# Design review: a minibinder against a bacterial phosphotyrosine protein phosphatase I domain

Target, a bacterial phosphotyrosine protein phosphatase I domain-containing protein: MNKIKILFACAENSFRSQIAEGVAKTFFSDYIDAYSAGSKPSGKIHPNAVKVLKEIGYDASKSNSKGFLDLDVQEFDYLITMGCGDVCPFYPAKEDVNWELPDIKNEPIEEIRELREDIKKRMCELLKKHFKEIIC

Starting design, an 83-residue minibinder: QKLAMKVLKKLLKADEDANELFLNDIEKKDEALNKLNAKFNELMKEIKDDPEARKIIKKFFAKMMKKLIKKMKRVIKRRKANQ

The two are predicted to dock like this:
């Protein structure tokens, strides 16, 4: 069984894409080979991303914001962008999807928890297209 | 098809410009990629109603980006080895 290689991308790779990578590695590691990067990497993961990932058992405190040239994969199965309007970052992939997620890193933590759960649901729905045993 | 070729020529020019920007200053690697990507997104709007052209241009751009990223990594490695 081959895992699906997915790149989660936003501008800074500090919040939304880091949460997505952490959720994938926590709940879907049997199905997803997850990566994240940014078109304008900040170098730092946002503390609220670390916090909501820690709540699900994922330690992102050592994670760094990464650029596209830090990736060792030449072509992904999916490029998933977190919300970019008219100008989405691009990296070579067989399919590309824009999730249009809100950039709420400074909102109350309860809203960020809801975003994490929405990301998990979206991942499950994507995986159902590829693995019939998956139930969301 | 004429529209797809017109877009392709513009993408090739944007690729040349991104290469020049990067080769003149490797610290602008992210800026160079972002400028090429911005031009790609602009051009895809011009062909929004032509699914076949969009498919062709996307495939071409993916190959273009693979080549550029591979070249960028090679150039960066070489210039660091010469320090």

The site consisted mostly of loops. Target L69, on a short helix, and target V87, P89, F90, Y91 and P92 offered nonpolar surfaces, with exposed backbone nearby and the acidic target residues E75, D86 and D96 around them.

The binder met this surface with helices 2 and 3. Binder K29, L33, I69, M72 and K73 gathered around target L69, while binder F61, A62 and M65 lay against target F90. Binder N34, N37 and N41 hydrogen-bonded to the target's backbone, and binder K45, K58 and K66 formed salt bridges with target D86, D96 and E75, respectively.

All structures and binding changes described here were computed predictions, not measurements. Each trial mutated the running best binder, initially the starting design.

## Trial 1: K58->S

The K58->S variant was predicted to bind far more weakly than the running best. Binder K58, on helix 3, had formed a salt bridge with target D96, whereas serine found no lasting partner. The short, neutral side chain probably lacked the reach and charge to engage that carboxylate.

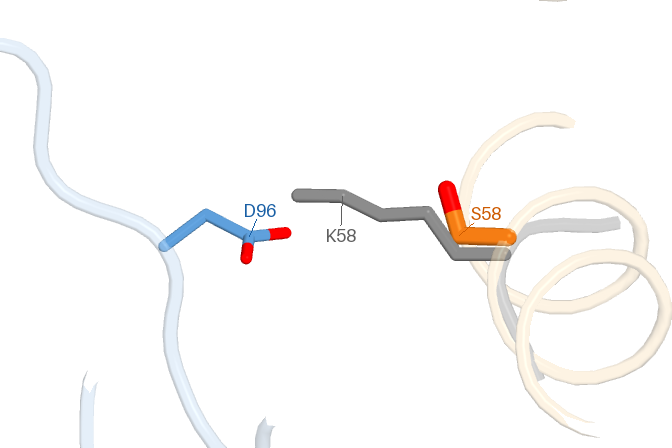
Binder K58->S beside target D96, with the old side chain in gray, the new one in orange and the target in blue. Each close-up shows one of several predicted models, with close polar atoms joined by dashes; a bond that most other predictions lack is treated as absent in the text.

## Trial 2: F40->M

Think of F40->M as a downgrade to predicted binding. On helix 2, methionine rested against target F90, which the phenylalanine had only grazed, and binder N41 and K66 gained contacts. However, binder A62 and M65 came away from target F90, and binder N37 lost its hydrogen bond to target C88. The closer local fit seems to have come at the neighbors' expense.

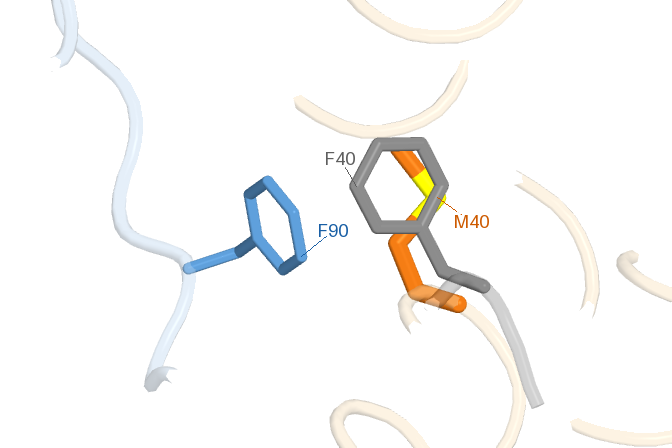
Binder F40->M beside target F90.

## Trial 3: L33->D

Relative to the running best, L33->D greatly weakened the modelled association. Binder L33, on helix 2, had belonged to the cluster around target L69. The variant could not be placed reliably, so its contacts were unknown, but burying a carboxylate against a leucine would likely be costly.

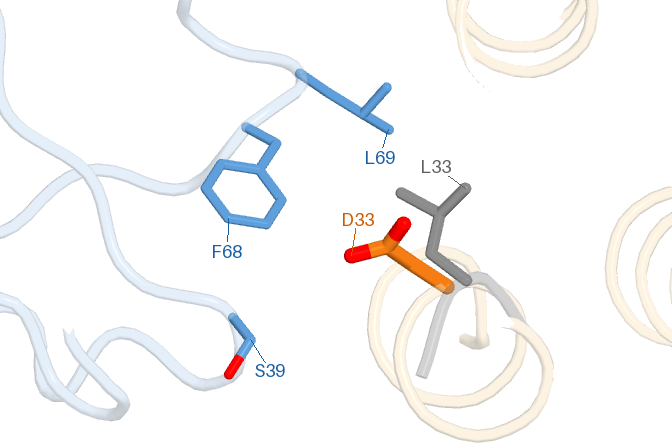
Binder L33->D with target S39, F68 and L69.

## Trial 4: N41->L

With N41->L on the binder, predicted affinity fell below that of the running best. Leucine at this helix 2 position touched target V87 and C88, but could not replace the asparagine's hydrogen bond to the C88 backbone. Binder N37 lost its bond to that residue too, suggesting that this stretch of loop needed polar partners.

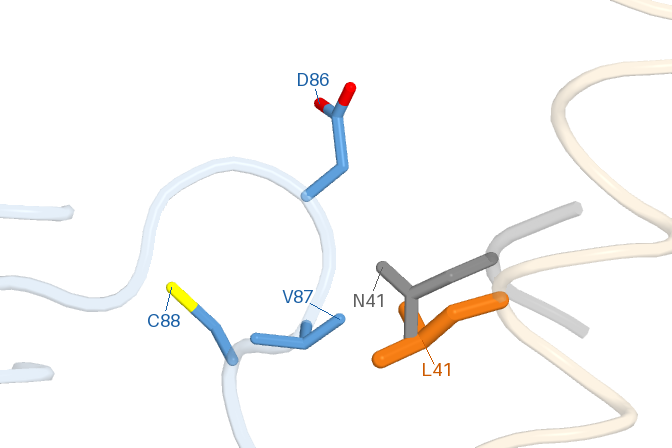
Binder N41->L with target D86, V87 and C88.

## Trial 5: K29->E + K66->A

For K29->E + K66->A, computed binding was weaker than that of the running best. Binder E29, on helix 2, still leaned on target L69. On helix 3, alanine kept contact with target P92 but gave up the packing and salt bridge with target E75. Either that loss or the added negative charge could have been responsible.

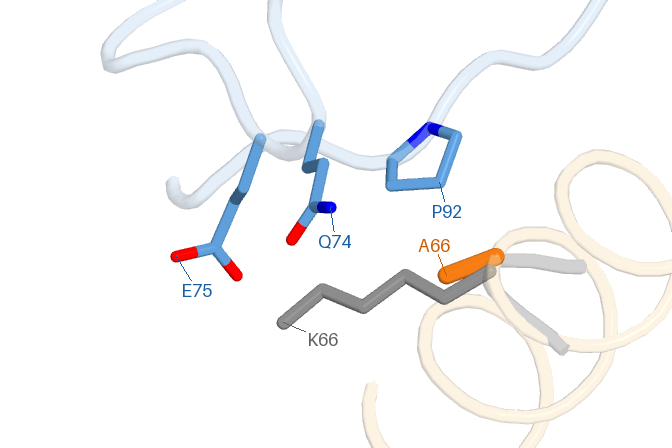
Binder K66->A with target Q74, E75 and P92.

## Trial 6: K66->E

K66->E amounted to a step down in predicted binding. The lysine had paired with target E75 and lain against target P92, while glutamate only brushed target Q74 and P92. Repulsion from the target's carboxylate plausibly kept it from settling in.

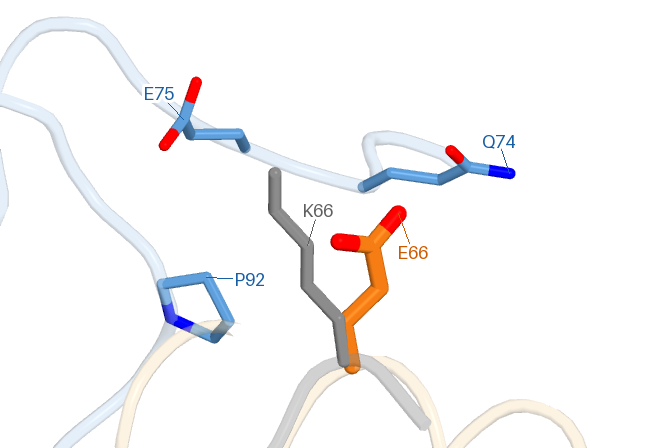
Binder K66->E with target Q74, E75 and P92.

## Trial 7: F40->D

Compared with the running best, F40->D sharply weakened the predicted association. The light touch on target F90 disappeared, as did the salt bridge from binder K58 to target D96 and the packing of binder M65 and K66 against target P92 and E75. Such scattered losses suggested that binder F40 helped hold helix 3 in position.

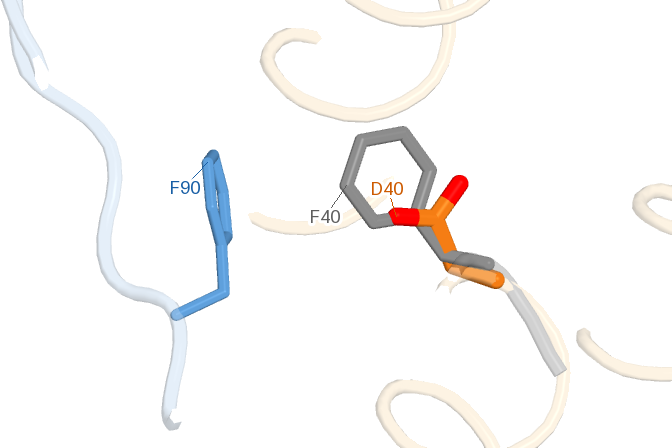
Binder F40->D beside target F90.

## Trial 8: F61->L

With F61->L, computed affinity roughly matched that of the running best. Leucine on helix 3 sat against target F90 as phenylalanine had, so a sizable hydrophobic side chain apparently sufficed without an aromatic ring.

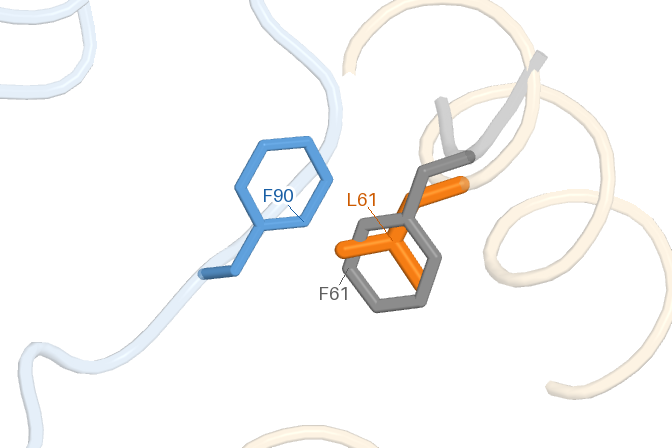
Binder F61->L beside target F90.

## Trial 9: K66->N

Predicted binding of the K66->N variant was on par with the running best, and the mutation was not kept. Asparagine stayed against target P92 and traded the salt bridge with target E75 for a hydrogen bond to the backbone of target Q74. Binder L33 lost contact with target L69, and binder K45 lost its salt bridge to target D86. The new bond, which neither alanine nor glutamate had made, may have compensated.

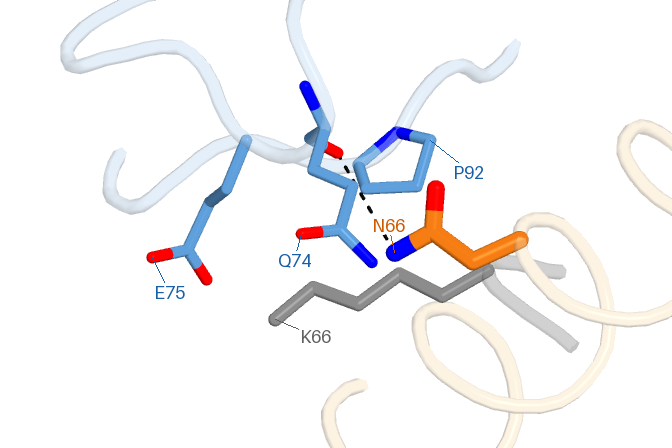
Binder K66->N with target Q74, E75 and P92.

## Trial 10: D30->V + F61->V

Think of D30->V + F61->V as a large downgrade to modelled binding. Binder D30, on helix 2, had skimmed target S39 and P41, and binder F61 had lain against target F90. No dependable arrangement emerged for the variant. Valine suits helices poorly and is shorter than the leucine tolerated at binder position 61, but neither mutation could be blamed alone.

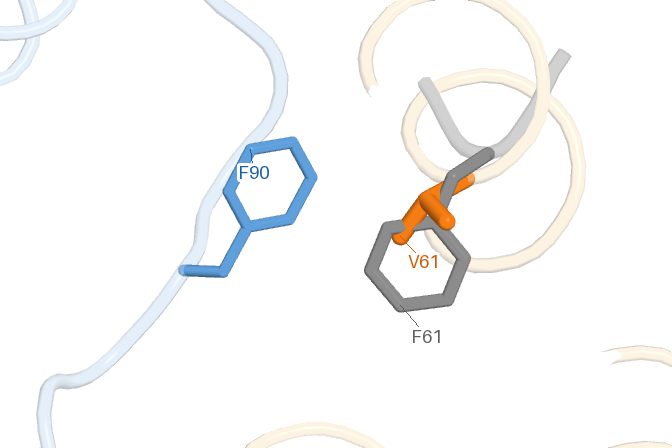
Binder F61->V beside target F90.

## Trial 11: L33->N + K45->F

Relative to the running best, L33->N + K45->F weakened the computed association. Binder N33 left target L69 and only grazed target F68, while binder F45, farther along helix 2, lost the hold on target D86. New packing by binder N34, A38 and N41 apparently did not repay the lost hydrophobic contact and salt bridge.

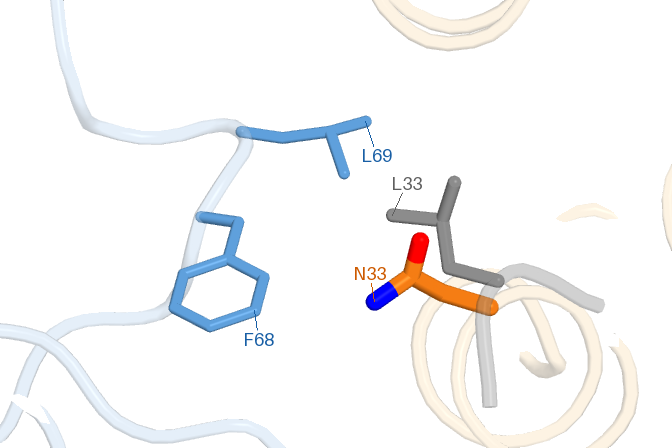
Binder L33->N with target F68 and L69.

## Trial 12: N34->A + K58->Y

With N34->A + K58->Y, expected affinity dropped below that of the running best. Alanine on helix 2 lost the hydrogen bond to the backbone of target S39 and scarcely reached target K40. Tyrosine lay against target F90 and D96 but made no salt bridge. The added packing seemed a poor exchange for those polar interactions.

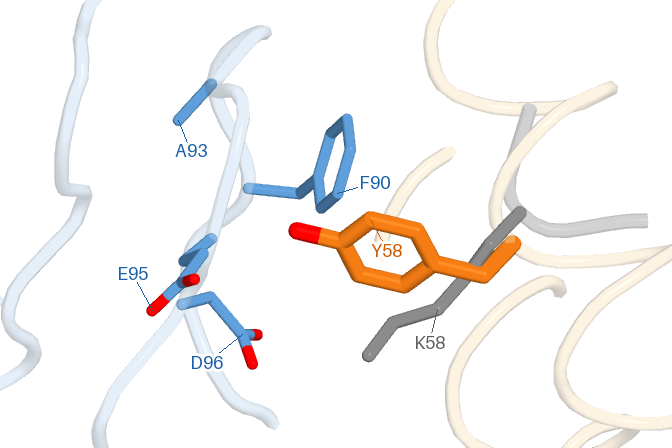
Binder K58->Y with target F90, A93, E95 and D96.

## Trial 13: K45->R + K73->M

The K45->R + K73->M variant was modelled as binding far more weakly than the running best. Arginine kept the positive charge, yet bonded to the backbone of target D86 instead of forming a salt bridge. Methionine on helix 3 still touched target L69 but lost the hydrogen bond to the backbone of target L71. Binder I69 shifted from target L69 to P92, and binder M65 and K66 lost packing, so the pair may have unseated helix 3.

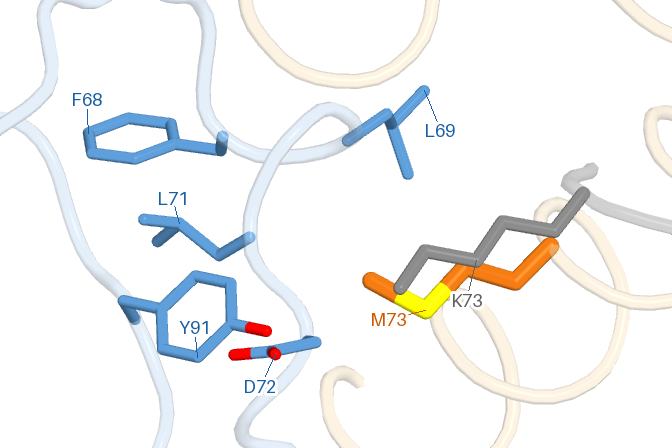
Binder K73->M with target F68, L69, L71, D72 and Y91.

## Trial 14: D30->Y + M44->R

D30->Y + M44->R was an upgrade to predicted binding and became the running best. Where aspartate had hardly reached the target, tyrosine lay against target P41, G67 and L69 and hydrogen-bonded to the L69 backbone. Arginine, also on helix 2, replaced an unengaged methionine and formed a salt bridge with target D96. Binder N34 and K58 added packing against target K40 and F90, respectively. A ring with a polar tip and a cation near an acid both suited their surroundings, but their contributions were not separated.

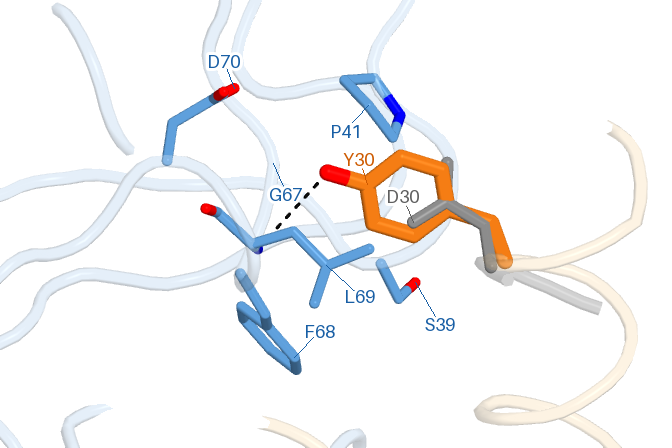
Binder D30->Y with target S39, P41, G67, F68, L69 and D70.

## Trial 15: F40->P + M65->L

Against the new running best, F40->P + M65->L greatly weakened the predicted association. Binder F40 had by now settled against target F90, and binder M65, on helix 3, touched target F90 and P92. The variant's placement was too uncertain to reveal contacts. Proline may have distorted helix 2, though leucine could also have contributed.

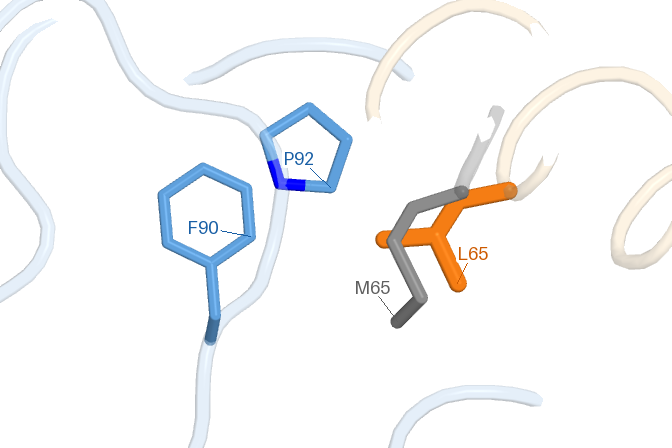
Binder M65->L with target F90 and P92, the variant overlaid on the earlier design's pose.

## Trial 16: F40->D + K66->E

With F40->D + K66->E, computed affinity fell far below that of the running best. The replaced residues had engaged target F90, E75 and P92, and no trustworthy complex was obtained without them. Each mutation had been unfavorable alone in the starting design, and binder Y30 and R44 did not rescue the combination.

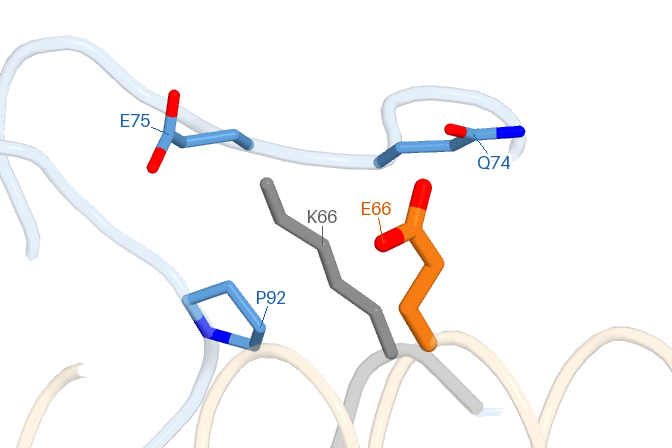
Binder K66->E with target Q74, E75 and P92, the variant overlaid on the earlier design's pose.

## Trial 17: A62->N

The A62->N variant was predicted to bind more strongly than the running best, and replaced it. Alanine on helix 3 had touched target F90 and P92. Asparagine kept the latter contact and hydrogen-bonded to the backbone of target A93, a plausible source of the gain. Packing also shifted: binder N41 and R44 gained contact with target F90, while binder N34, K45 and K58 each shed some.

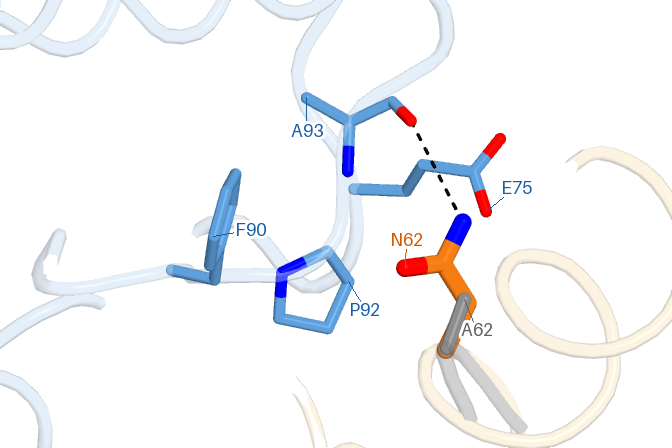
Binder A62->N with target E75, F90, P92 and A93.

## Trial 18: F40->M + K58->D

Think of F40->M + K58->D as a major setback for predicted binding. This time methionine made no lasting contact with target F90. Aspartate lost the lysine's salt bridge to target D96 and its hydrogen bond to the backbone of target A93, and binder K45 lost its salt bridge too. Repulsion from target D96 was plausible, although F40->M had also been unfavorable alone.

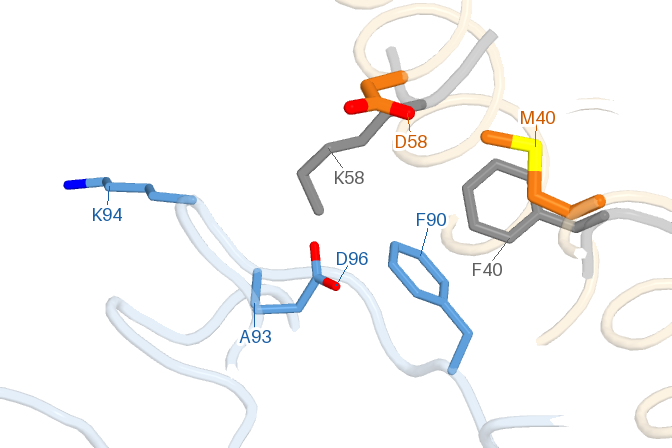
Binder F40->M + K58->D with target F90, A93, K94 and D96.

## Trial 19: Y30->M + N34->I

Relative to the running best, Y30->M + N34->I severely weakened the modelled association. Methionine kept contact with target L69 but lost target P41, G67 and the backbone hydrogen bond. Isoleucine lost the bond to target S39, and binder K29 and I69 slipped off target L69. Hydrophobic bulk alone seemed unable to secure this end of the interface.

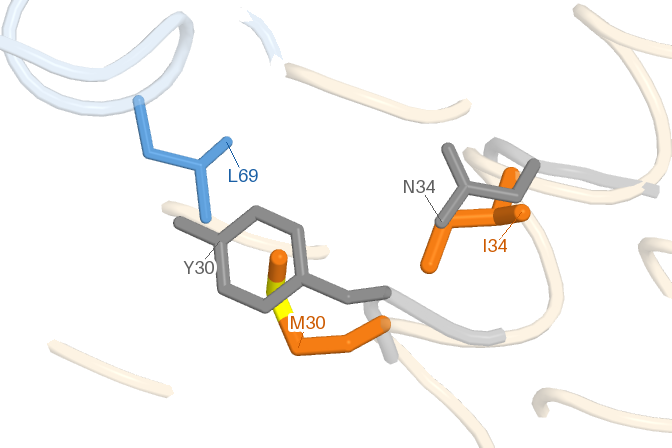
Binder Y30->M + N34->I beside target L69, the old binder overlaid on the new pose.

## Final design: D30->Y + M44->R + A62->N

The overall best design came from trial 17 and was predicted to bind far better than the start, with a confidently modelled interface.

Final sequence: QKLAMKVLKKLLKADEDANELFLNDIEKKYEALNKLNAKFNELRKEIKDDPEARKIIKKFFNKMMKKLIKKMKRVIKRRKANQ

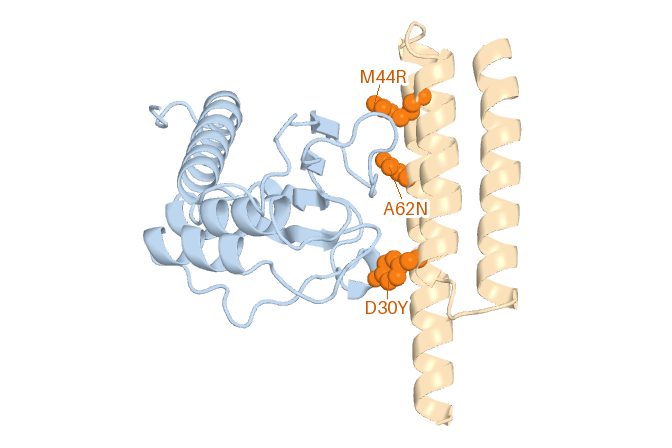
The final complex, with the target pale blue, the binder pale orange and the side chains from D30->Y + M44->R + A62->N as orange spheres.

## What this target wants from a binder

The predictions favored nonpolar cover for target L69, F90 and P92. That meant leucine at binder position 33, phenylalanine at 40 and phenylalanine or leucine at 61. Binder M65, I69 and M72 completed the surface but were never varied individually.

They also favored side chains that hydrogen-bond to exposed target backbone: binder Y30, N34, N37, N41, N62 and K73. Single mutations supported N41 and N62 directly, while the case for the others rested on paired mutations or contacts alone.

Near the target's acids, the preference was for positive charge, most clearly at binder K58. Binder K45 was retained, and binder position 66 accepted lysine or asparagine. Binder R44 ended against target F90 without its earlier salt bridge, so its own value remained uncertain.

The changes to avoid, by these predictions, were acids at binder positions 33, 40 and 66, and probably 58, and nonpolar replacements for residues that bond to the target's backbone. Proline at binder position 40 and valine at 30 or 61 were also suspect, though each appeared only in a paired trial.